# Reading a minibinder interface on ribonuclease P protein

The target was the protein component of ribonuclease P from Syntrophomonadaceae, part of the enzyme that trims the 5′ ends of precursor tRNAs.

Target sequence: MFSKENRISRPKEYNNIYKYGKKRLGRYIILFYIKNNLELNRFGFVASKKIGNAVTRNRAKRIMRSIVRQKVFIKNGYDIVIVTKRNIVGAEFKDIEKDFDKVTQKEGLC

Starting binder, a helical design of 78 residues: GPGASREEIRAAVRENARQSAEVYRSLIEEGEDDPELRRLRARLKRLQAELPDEDSDVFELRRAMNRVEDAIRPLIIQ

This is the structural model for those sequences.
């Protein structure tokens, strides 16, 4: 479970990350991230509107929260937005997790 | 840092623009056949094609790409 202090909540904060942050494409996800002025990482979980209805989008977000909750981040002080792409529908959890690991390790976050 | 040359800054901006084009073209490909997304894809593709041109103003290209990106995001994500 993510505490409030680890959540990106304000539209301005999301816009800052999208506009100025680093961006990395994975197979199932897109990672946007930027250095914050805190001592901890904060997370935003966003689903592409093209995934489907609210139920399907919420499931995609739950999958990503589960993956992130299990990870040890070697860098702290980042705001990290994880956008799930349409092709996550039908993908197996292990393949989504492998994609997340590849992208975050390549960026030195995990 | 203090030592960044004009050429190093331009190269960084060009690389940022290249990565951004990769990401947003992938986002557009998620879109259904939306006429506005088609126009934005075409605009992005034209701007992306100008990135390798050493005579191009890479800062103006990046700004133009930012405007296209700002239009794409609400159509695909929040």
């Amino acid at each position: 479970m993510f505490s409030k202090e680890n959540r990106i909540s304000r539209p301005k904060e999301y816009n800052n990350i999208y506009k100025y942050g680093k961006k990395r494409l994975g197979r199932y996800i897109i990672l946007f991230y930027i250095k914050n002025n805190l001592e901890l990482n904060r997370f935003g979980f966003v689903a592409s509107k093209k995934i489907g209805n609210a139920v399907t989008r919420n499931r995609a977000k739950r999958i990503m929260r589960s993956i992130v909750r299990q990870k040890v981040f070697i860098k702290n002080g980042y705001d990290i937005v994880i956008v799930t792409k349409r092709n996550i529908v039908g993908a197996e959890f292990k393949d989504i997790e492998k994609d997340f690991d590849k992208v975050t390790q390549k960026e030195g976050l995990c | 840092g203090p030592g960044a040359s004009r050429e190093e800054i331009r190269a960084a901006v060009r690389e940022n623009a290249r990565q951004s084009a990769e990401v947003y073209r992938s986002l557009i490909e998620e879109g259904e056949d939306d006429p506005e997304l088609r126009r934005l894809r075409a605009r992005l593709k034209r701007l992306q094609a100008e990135l390798p041109d050493e005579d191009s103003d890479v800062f103006e290209l990046r700004r133009a790409m930012n405007r296209v990106e700002d239009a794409i995001r609400p159509l695909i994500i929040q």

The site on the target combined hydrophobic and aromatic side chains (Y18 and Y20 on a helix; L25, I30, F32, V46 and V83 on strands) with many basic ones, including K19, K23, R24, K49, K50, K85 and R86. All structures and binding outcomes here were computed, with no measurement behind them.

Edits always refer to the binder. Each mutant was built on, and compared with, the best design so far, called the parent.

## 1. Y24V/I77F

Applied to the starting binder, Y24V/I77F was predicted to be highly detrimental to binding. In helix 3, F77 kept isoleucine's contacts with target Y18, V46 and V83 and added F32. In helix 1, however, V24 lost tyrosine's packing against target K23, and neighboring V23 let go of target L25 and I30. The new contacts evidently did not make up for a loosened helix 1.

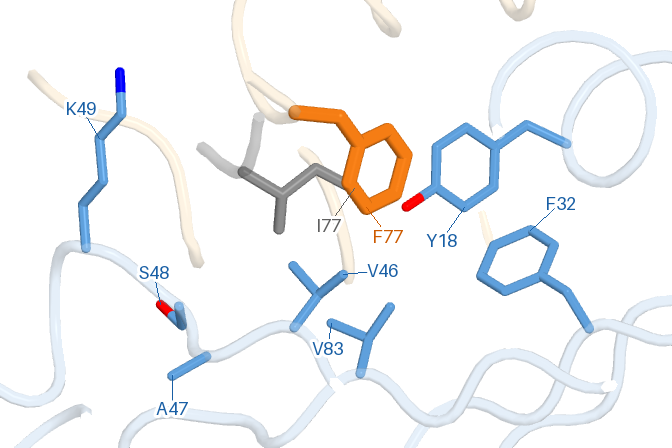
I77F near target Y18, F32, V46 and V83, with the old side chain gray, the new one orange and target residues blue. Here and below, any dashes link polar atoms that lie close in one sampled model; the text follows the consensus of the predictions, so the two can differ.

## 2. E69I/I77L

With E69I/I77L, binding was likely to be better. L77 met the same target residues as isoleucine (Y18, V46 and V83), perhaps with a more suitable shape. E69 had only grazed target K23, and I69 made no lasting contact. Binder S20 gained a hydrogen bond to that lysine as Y24 left it. Neither edit could be credited alone, and both were carried into the new parent.

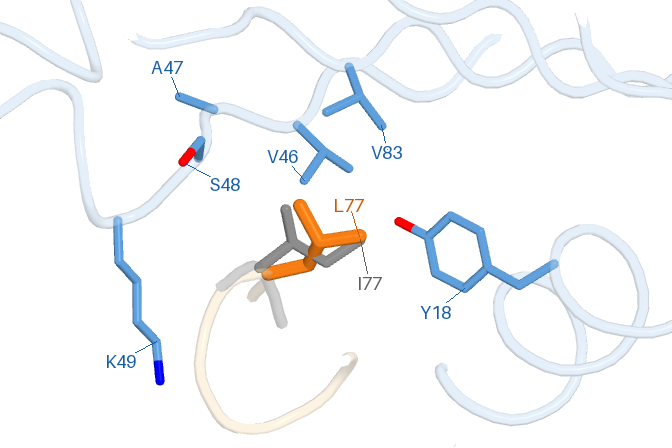
I77L beside target Y18, V46 and V83.

## 3. L27M/R73E

L27M/R73E rendered the binder much less potent in the prediction. In the parent, L27 in helix 1 rested on target I30, and R73 in helix 3 on target Y18. The mutant could not be placed reliably, so its contacts were unknown. Flexible methionine and a carboxylate beside an aromatic ring could each have weakened the packing.

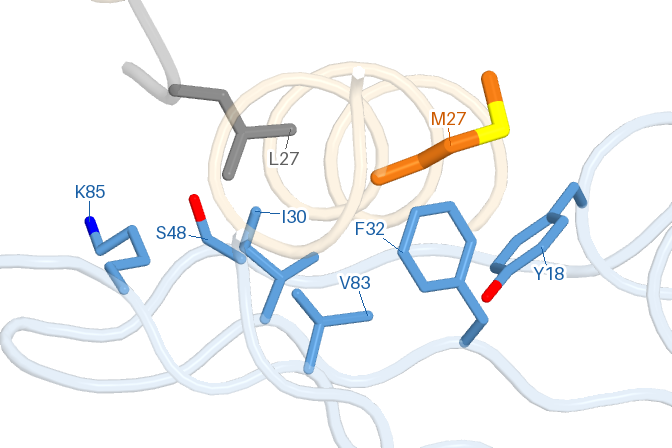
L27M laid onto the parent's pose, near target I30, F32 and V83.

## 4. Y24L/D70N

The predicted consequence of Y24L/D70N was greatly weakened binding. Y24 had packed against target F32, while D70 in helix 3 had brushed target K19. No dependable complex emerged. Losing an aromatic ring or a negative charge near lysine might explain this.

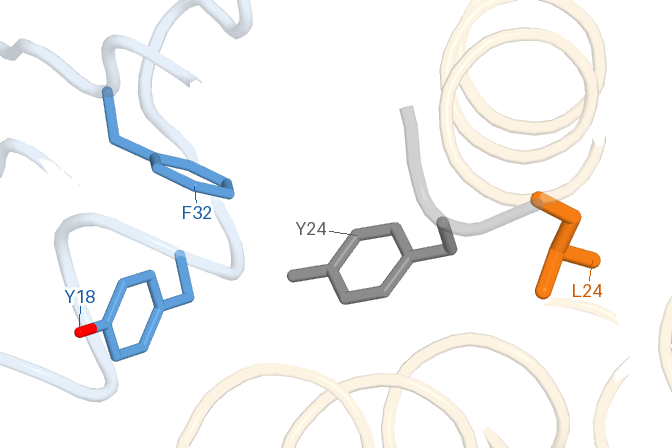
Y24L with target Y18 and F32.

## 5. D70S/Q78F

Given D70S/Q78F, modelled binding dropped sharply. The parent's D70 and terminal Q78 had only glancing contacts, with target K19 and V46 respectively, and the mutant's placement was uncertain. Such light contacts did not explain so large a loss, although this was another setback involving removal of the charge at 70.

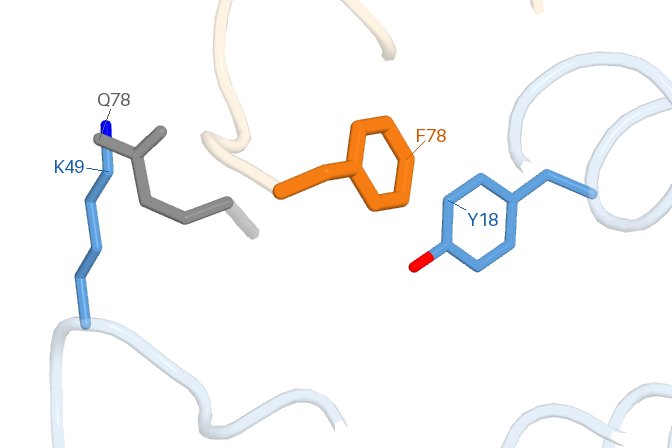
Q78F laid onto the parent's pose, near target Y18 and K49.

## 6. L27S/Q78F

For L27S/Q78F, predicted binding was much lower, with no trustworthy arrangement of the two chains. Small, polar serine would be a poor substitute for leucine against target I30. However, Q78F, at the tip near target V46, was shared with the previous mutant and could also have been responsible.

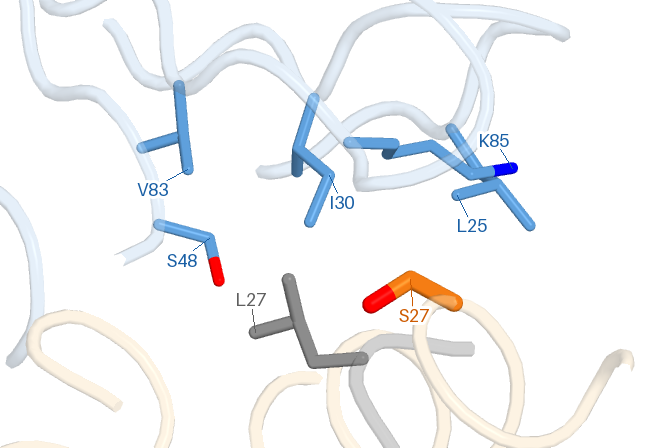
L27S near target L25, I30 and V83.

## 7. L27Y/R73K

Applied to the parent, L27Y/R73K was predicted to be very harmful to binding, and the docking was unresolved. Tyrosine may have been too bulky for leucine's place on target I30. Lysine retained the charge at 73 but lacked arginine's flat guanidinium group, which can lie against a ring such as target Y18.

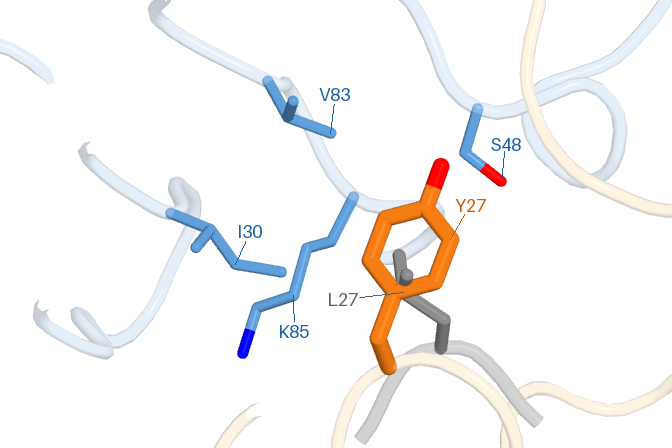
L27Y laid onto the parent's pose, near target I30, V83 and K85.

## 8. S20E/I76Y

If S20E/I76Y was made, binding was likely to be far poorer. S20 had hydrogen-bonded to target K23. I76, at the end of helix 3, had made a backbone hydrogen bond with target K49 and leaned on K50. No convincing complex was found. Although glutamate complements lysine in charge, it may have been too long for serine's place.

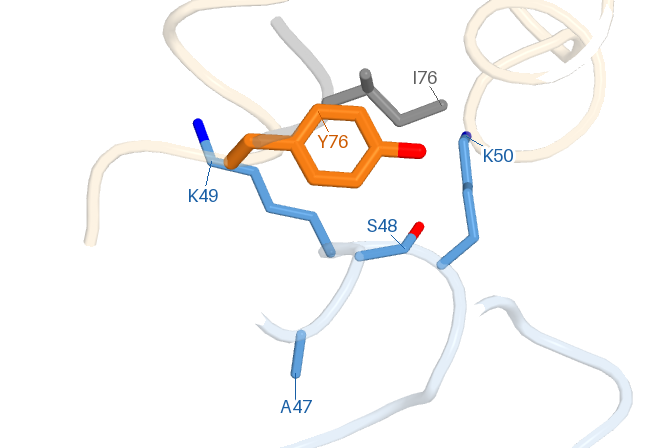
I76Y laid onto the parent's pose, beside target S48, K49 and K50.

## 9. P52A/R62Q

P52A/R62Q rendered the binder more potent in the model. Position 52 in helix 2 had no steady target contact before or after. In helix 3, Q62 just reached target Y20, whereas R62 had held no contact in the parent. Binder N16 also gained a hydrogen bond to target K23. The benefit may have been indirect, since alanine favors helices and glutamine removed a positive charge from the binder of a basic target. This mutant became the parent.

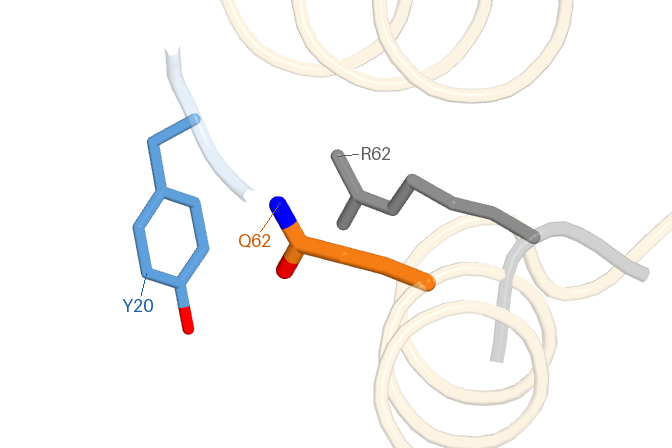
R62Q near target Y20.

## 10. N16I/Q19Y

The expected consequence of N16I/Q19Y was severely weakened binding. In helix 1, N16 had hydrogen-bonded to the backbone of target Y20 and G21 and to K23, while Q19 had bonded to the backbone of target K23 and to R24. The mutant had no well-defined binding mode, plausibly because both amides in this network were gone.

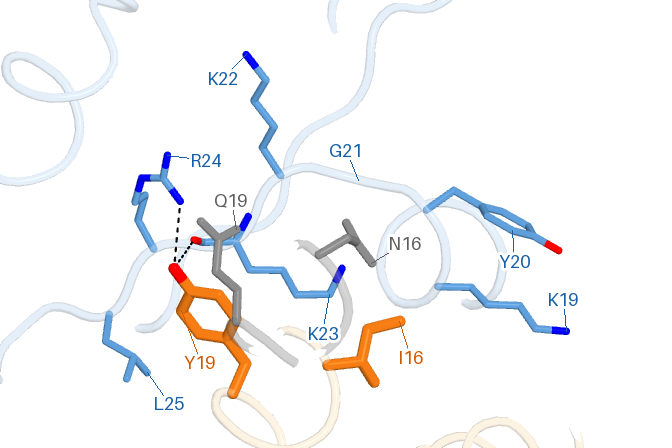
N16I/Q19Y along the target stretch from K19 to L25.

## 11. E22R/L77Y

Given E22R/L77Y, predicted binding fell steeply, and the binder's position became uncertain. E22 in helix 1 had lain against target L25, and L77 against target Y18, V46 and V83. Arginine brought positive charge toward a basic surface, while tyrosine put a large ring and a hydroxyl into a hydrophobic patch. Either could have been costly.

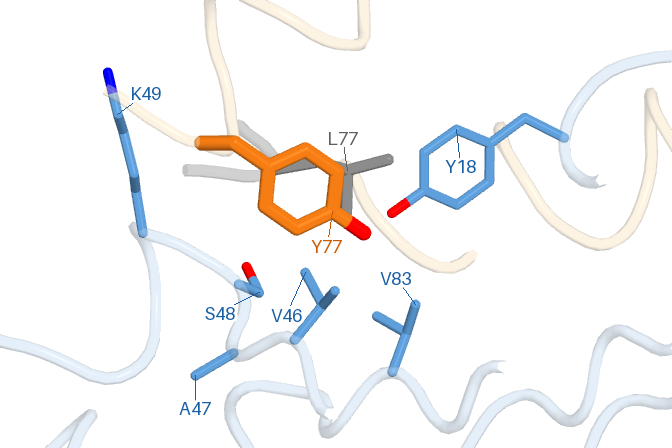
L77Y laid onto the parent's pose, among target Y18, V46 and V83.

## 12. E22Q/L27F

For E22Q/L27F, computed binding was far lower. Q22 still packed against target L25. F27 kept leucine's contacts with target I30 and K85 and added S48 and V83, but binder L77 lost target V46. The ring may have crowded the patch that L77 also used, though the lost charge at 22 could have contributed. Touching more residues did not mean fitting better.

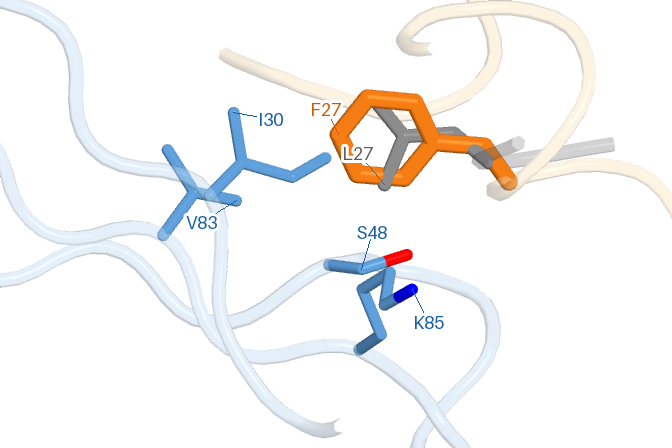
L27F among target I30, S48, V83 and K85.

## 13. N66W/R73Y

N66W/R73Y was predicted to be detrimental to binding. In helix 3, W66 still packed against target K19 and Y20 but lacked asparagine's hydrogen bond to Y20. Y73 remained on target Y18. Binder D70 and Q78 gained hydrogen bonds, while L27, I76 and Q78 lost packing against target lysines, suggesting that the larger rings shifted the fit.

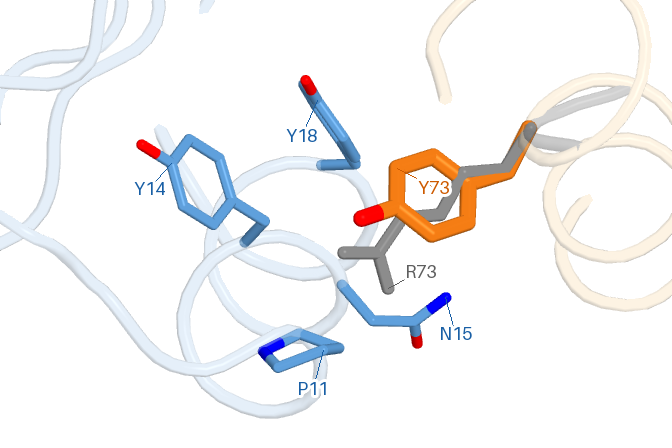
R73Y near target Y14, N15 and Y18.

## 14. L77S/Q78W

With L77S/Q78W, binding was likely to be much poorer, and no reliable complex was obtained. Serine could hardly have covered target Y18, V46 and V83 as leucine had. Tryptophan also replaced a glutamine that rested on target K49, so the causes could not be separated.

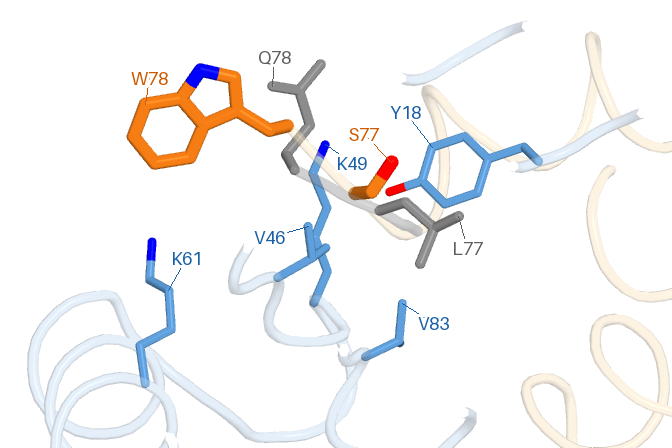
L77S/Q78W laid onto the parent's pose, near target Y18, V46, K49 and V83.

## 15. N16S/R73K

N16S/R73K rendered the binder far less potent by prediction. K73 still packed against target Y18, but S16 lost asparagine's hydrogen bonds to target Y20, G21 and K23, and binder S20 lost its bond to K23 too. Serine was probably too short to sustain the network, although R73K had also appeared in an earlier losing mutant.

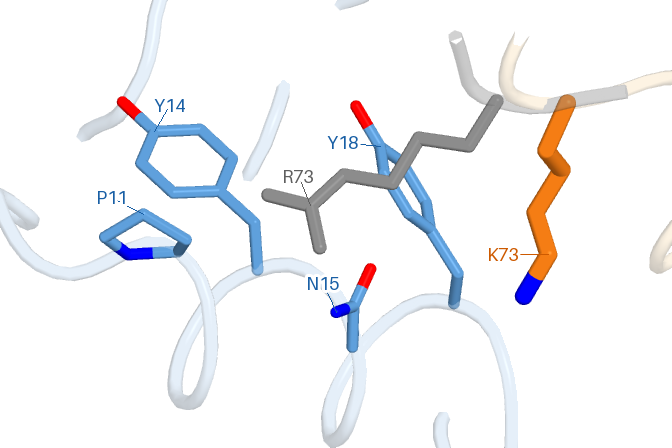
R73K near target Y14, N15 and Y18.

## 16. Y24V/Q62M

The modelled consequence of Y24V/Q62M was markedly weakened binding. In this parent, Y24 both packed against target F32 and hydrogen-bonded to the backbone of target Y18; valine did neither. M62 lost only a faint contact with target Y20. Binder Q19, S20 and V23 also lost contacts with target R24 or K23, echoing the loosening of helix 1 in the first mutant and pointing toward Y24V.

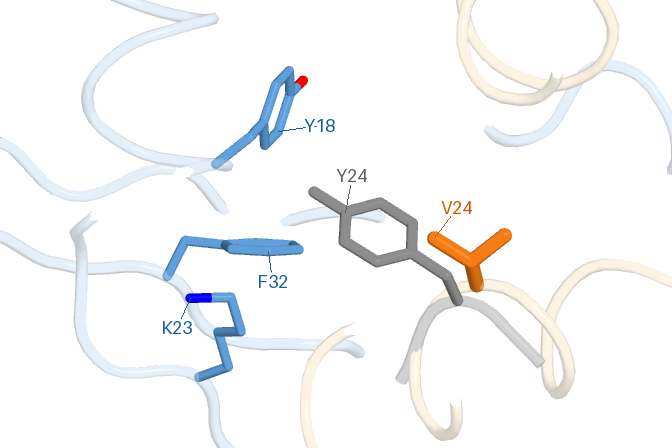
Y24V near target Y18, K23 and F32.

## 17. A49R/R73L

Given A49R/R73L, predicted binding rose. Position 49 in helix 2 stayed out of steady contact. L73 took over arginine's packing against target Y18, and binder L77 gained target S48, although Q19 lost its bond to target R24 and L27 lost target K85. Leucine plausibly offered the tyrosine a compact, uncharged partner, but A49R may have helped indirectly. Both edits entered the parent.

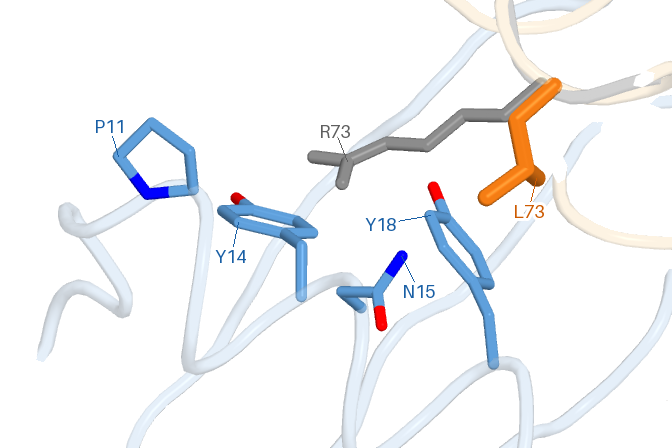
R73L near target Y14, N15 and Y18.

## 18. N16D/I76V

For N16D/I76V, expected binding was lower. D16 formed a salt bridge with target K23 but gave up packing against Y20 and a hydrogen bond to the backbone of K19, probably because aspartate cannot donate one as asparagine does. V76 kept the backbone bond with target K49 but no longer reached S48.

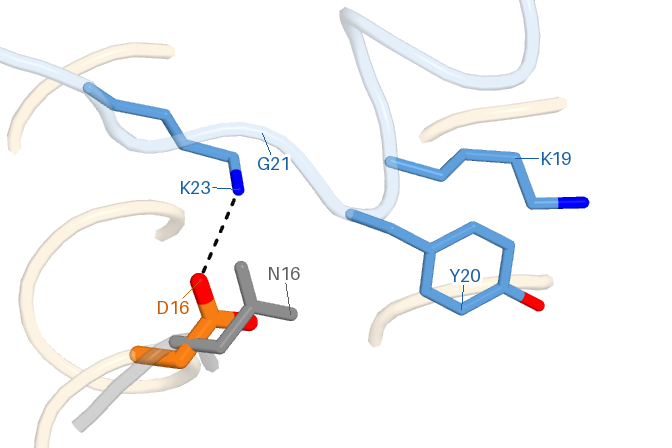
N16D with target K19, Y20, G21 and K23.

## 19. E29L/I76F

Applied to the parent, E29L/I76F was predicted to be neutral for binding. In the loop after helix 1, L29 lost glutamate's salt bridge with target R86. F76 kept the backbone bond with target K49 and packed against K50 instead of S48. Binder E32 lost its salt bridge with target K50, but E30 gained contacts with target S48, K50 and K85, perhaps compensating. The parent was retained.

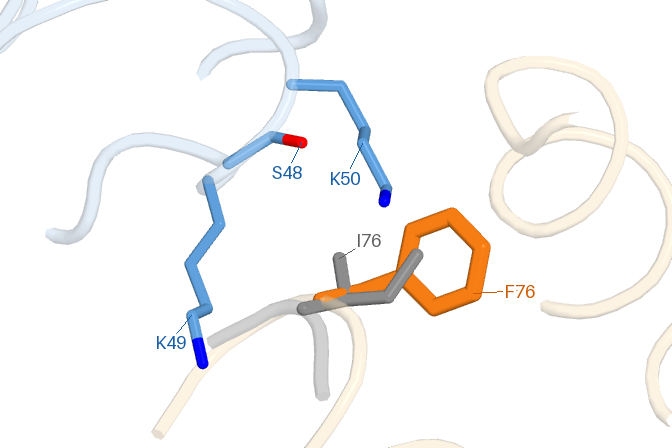
I76F beside target S48, K49 and K50.

## The resulting design

Mutant 17 was the best overall, combining A49R, P52A, R62Q, E69I, R73L and I77L. It was predicted to bind far better than the starting design, with a confidently modelled interface.

Final sequence: GPGASREEIRAAVRENARQSAEVYRSLIEEGEDDPELRRLRARLKRLQRELADEDSDVFELQRAMNRVIDAILPLILQ

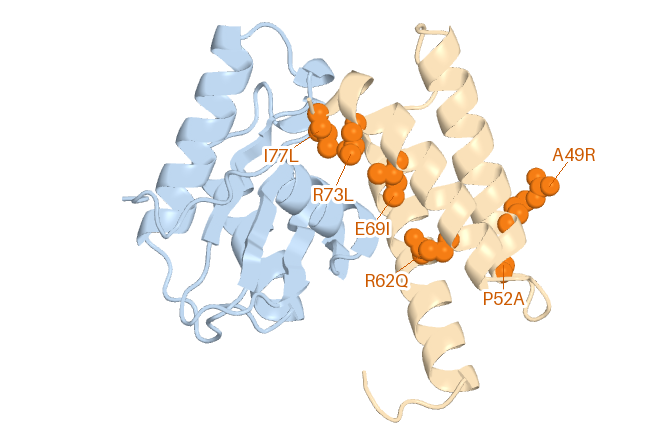
The final complex, with the target pale blue, the binder pale orange and side chains that differ from the start as orange spheres.

## What this target wants

Because edits came in pairs, preferences at single positions remained inferences. The predictions favored medium-sized aliphatic side chains on the target's hydrophobic surface: binder V23 and L27 on target I30, L73 on Y18, and L77 on Y18, V46 and V83. Every mutant that replaced L27, or put an aromatic ring or serine at 77, fared far worse. Binder Y24 was best left as tyrosine, reaching both target F32 and the backbone of Y18.

Alongside this packing, the predictions favored neutral hydrogen-bonding side chains at binder N16, Q19, S20 and N66, facing target K19 through K23. Acidic E29, E32 and D70 paired with target R86, K50 and K19, though the first two salt bridges appeared replaceable. The binder's end held target K49 through backbone hydrogen bonds, and position 76 tolerated phenylalanine in one pairing.

The predictions argued against aromatic residues at 78, against crowding the hydrophobic patch, and against trading the hydrogen bonds of N16 for a salt bridge simply because the target is basic.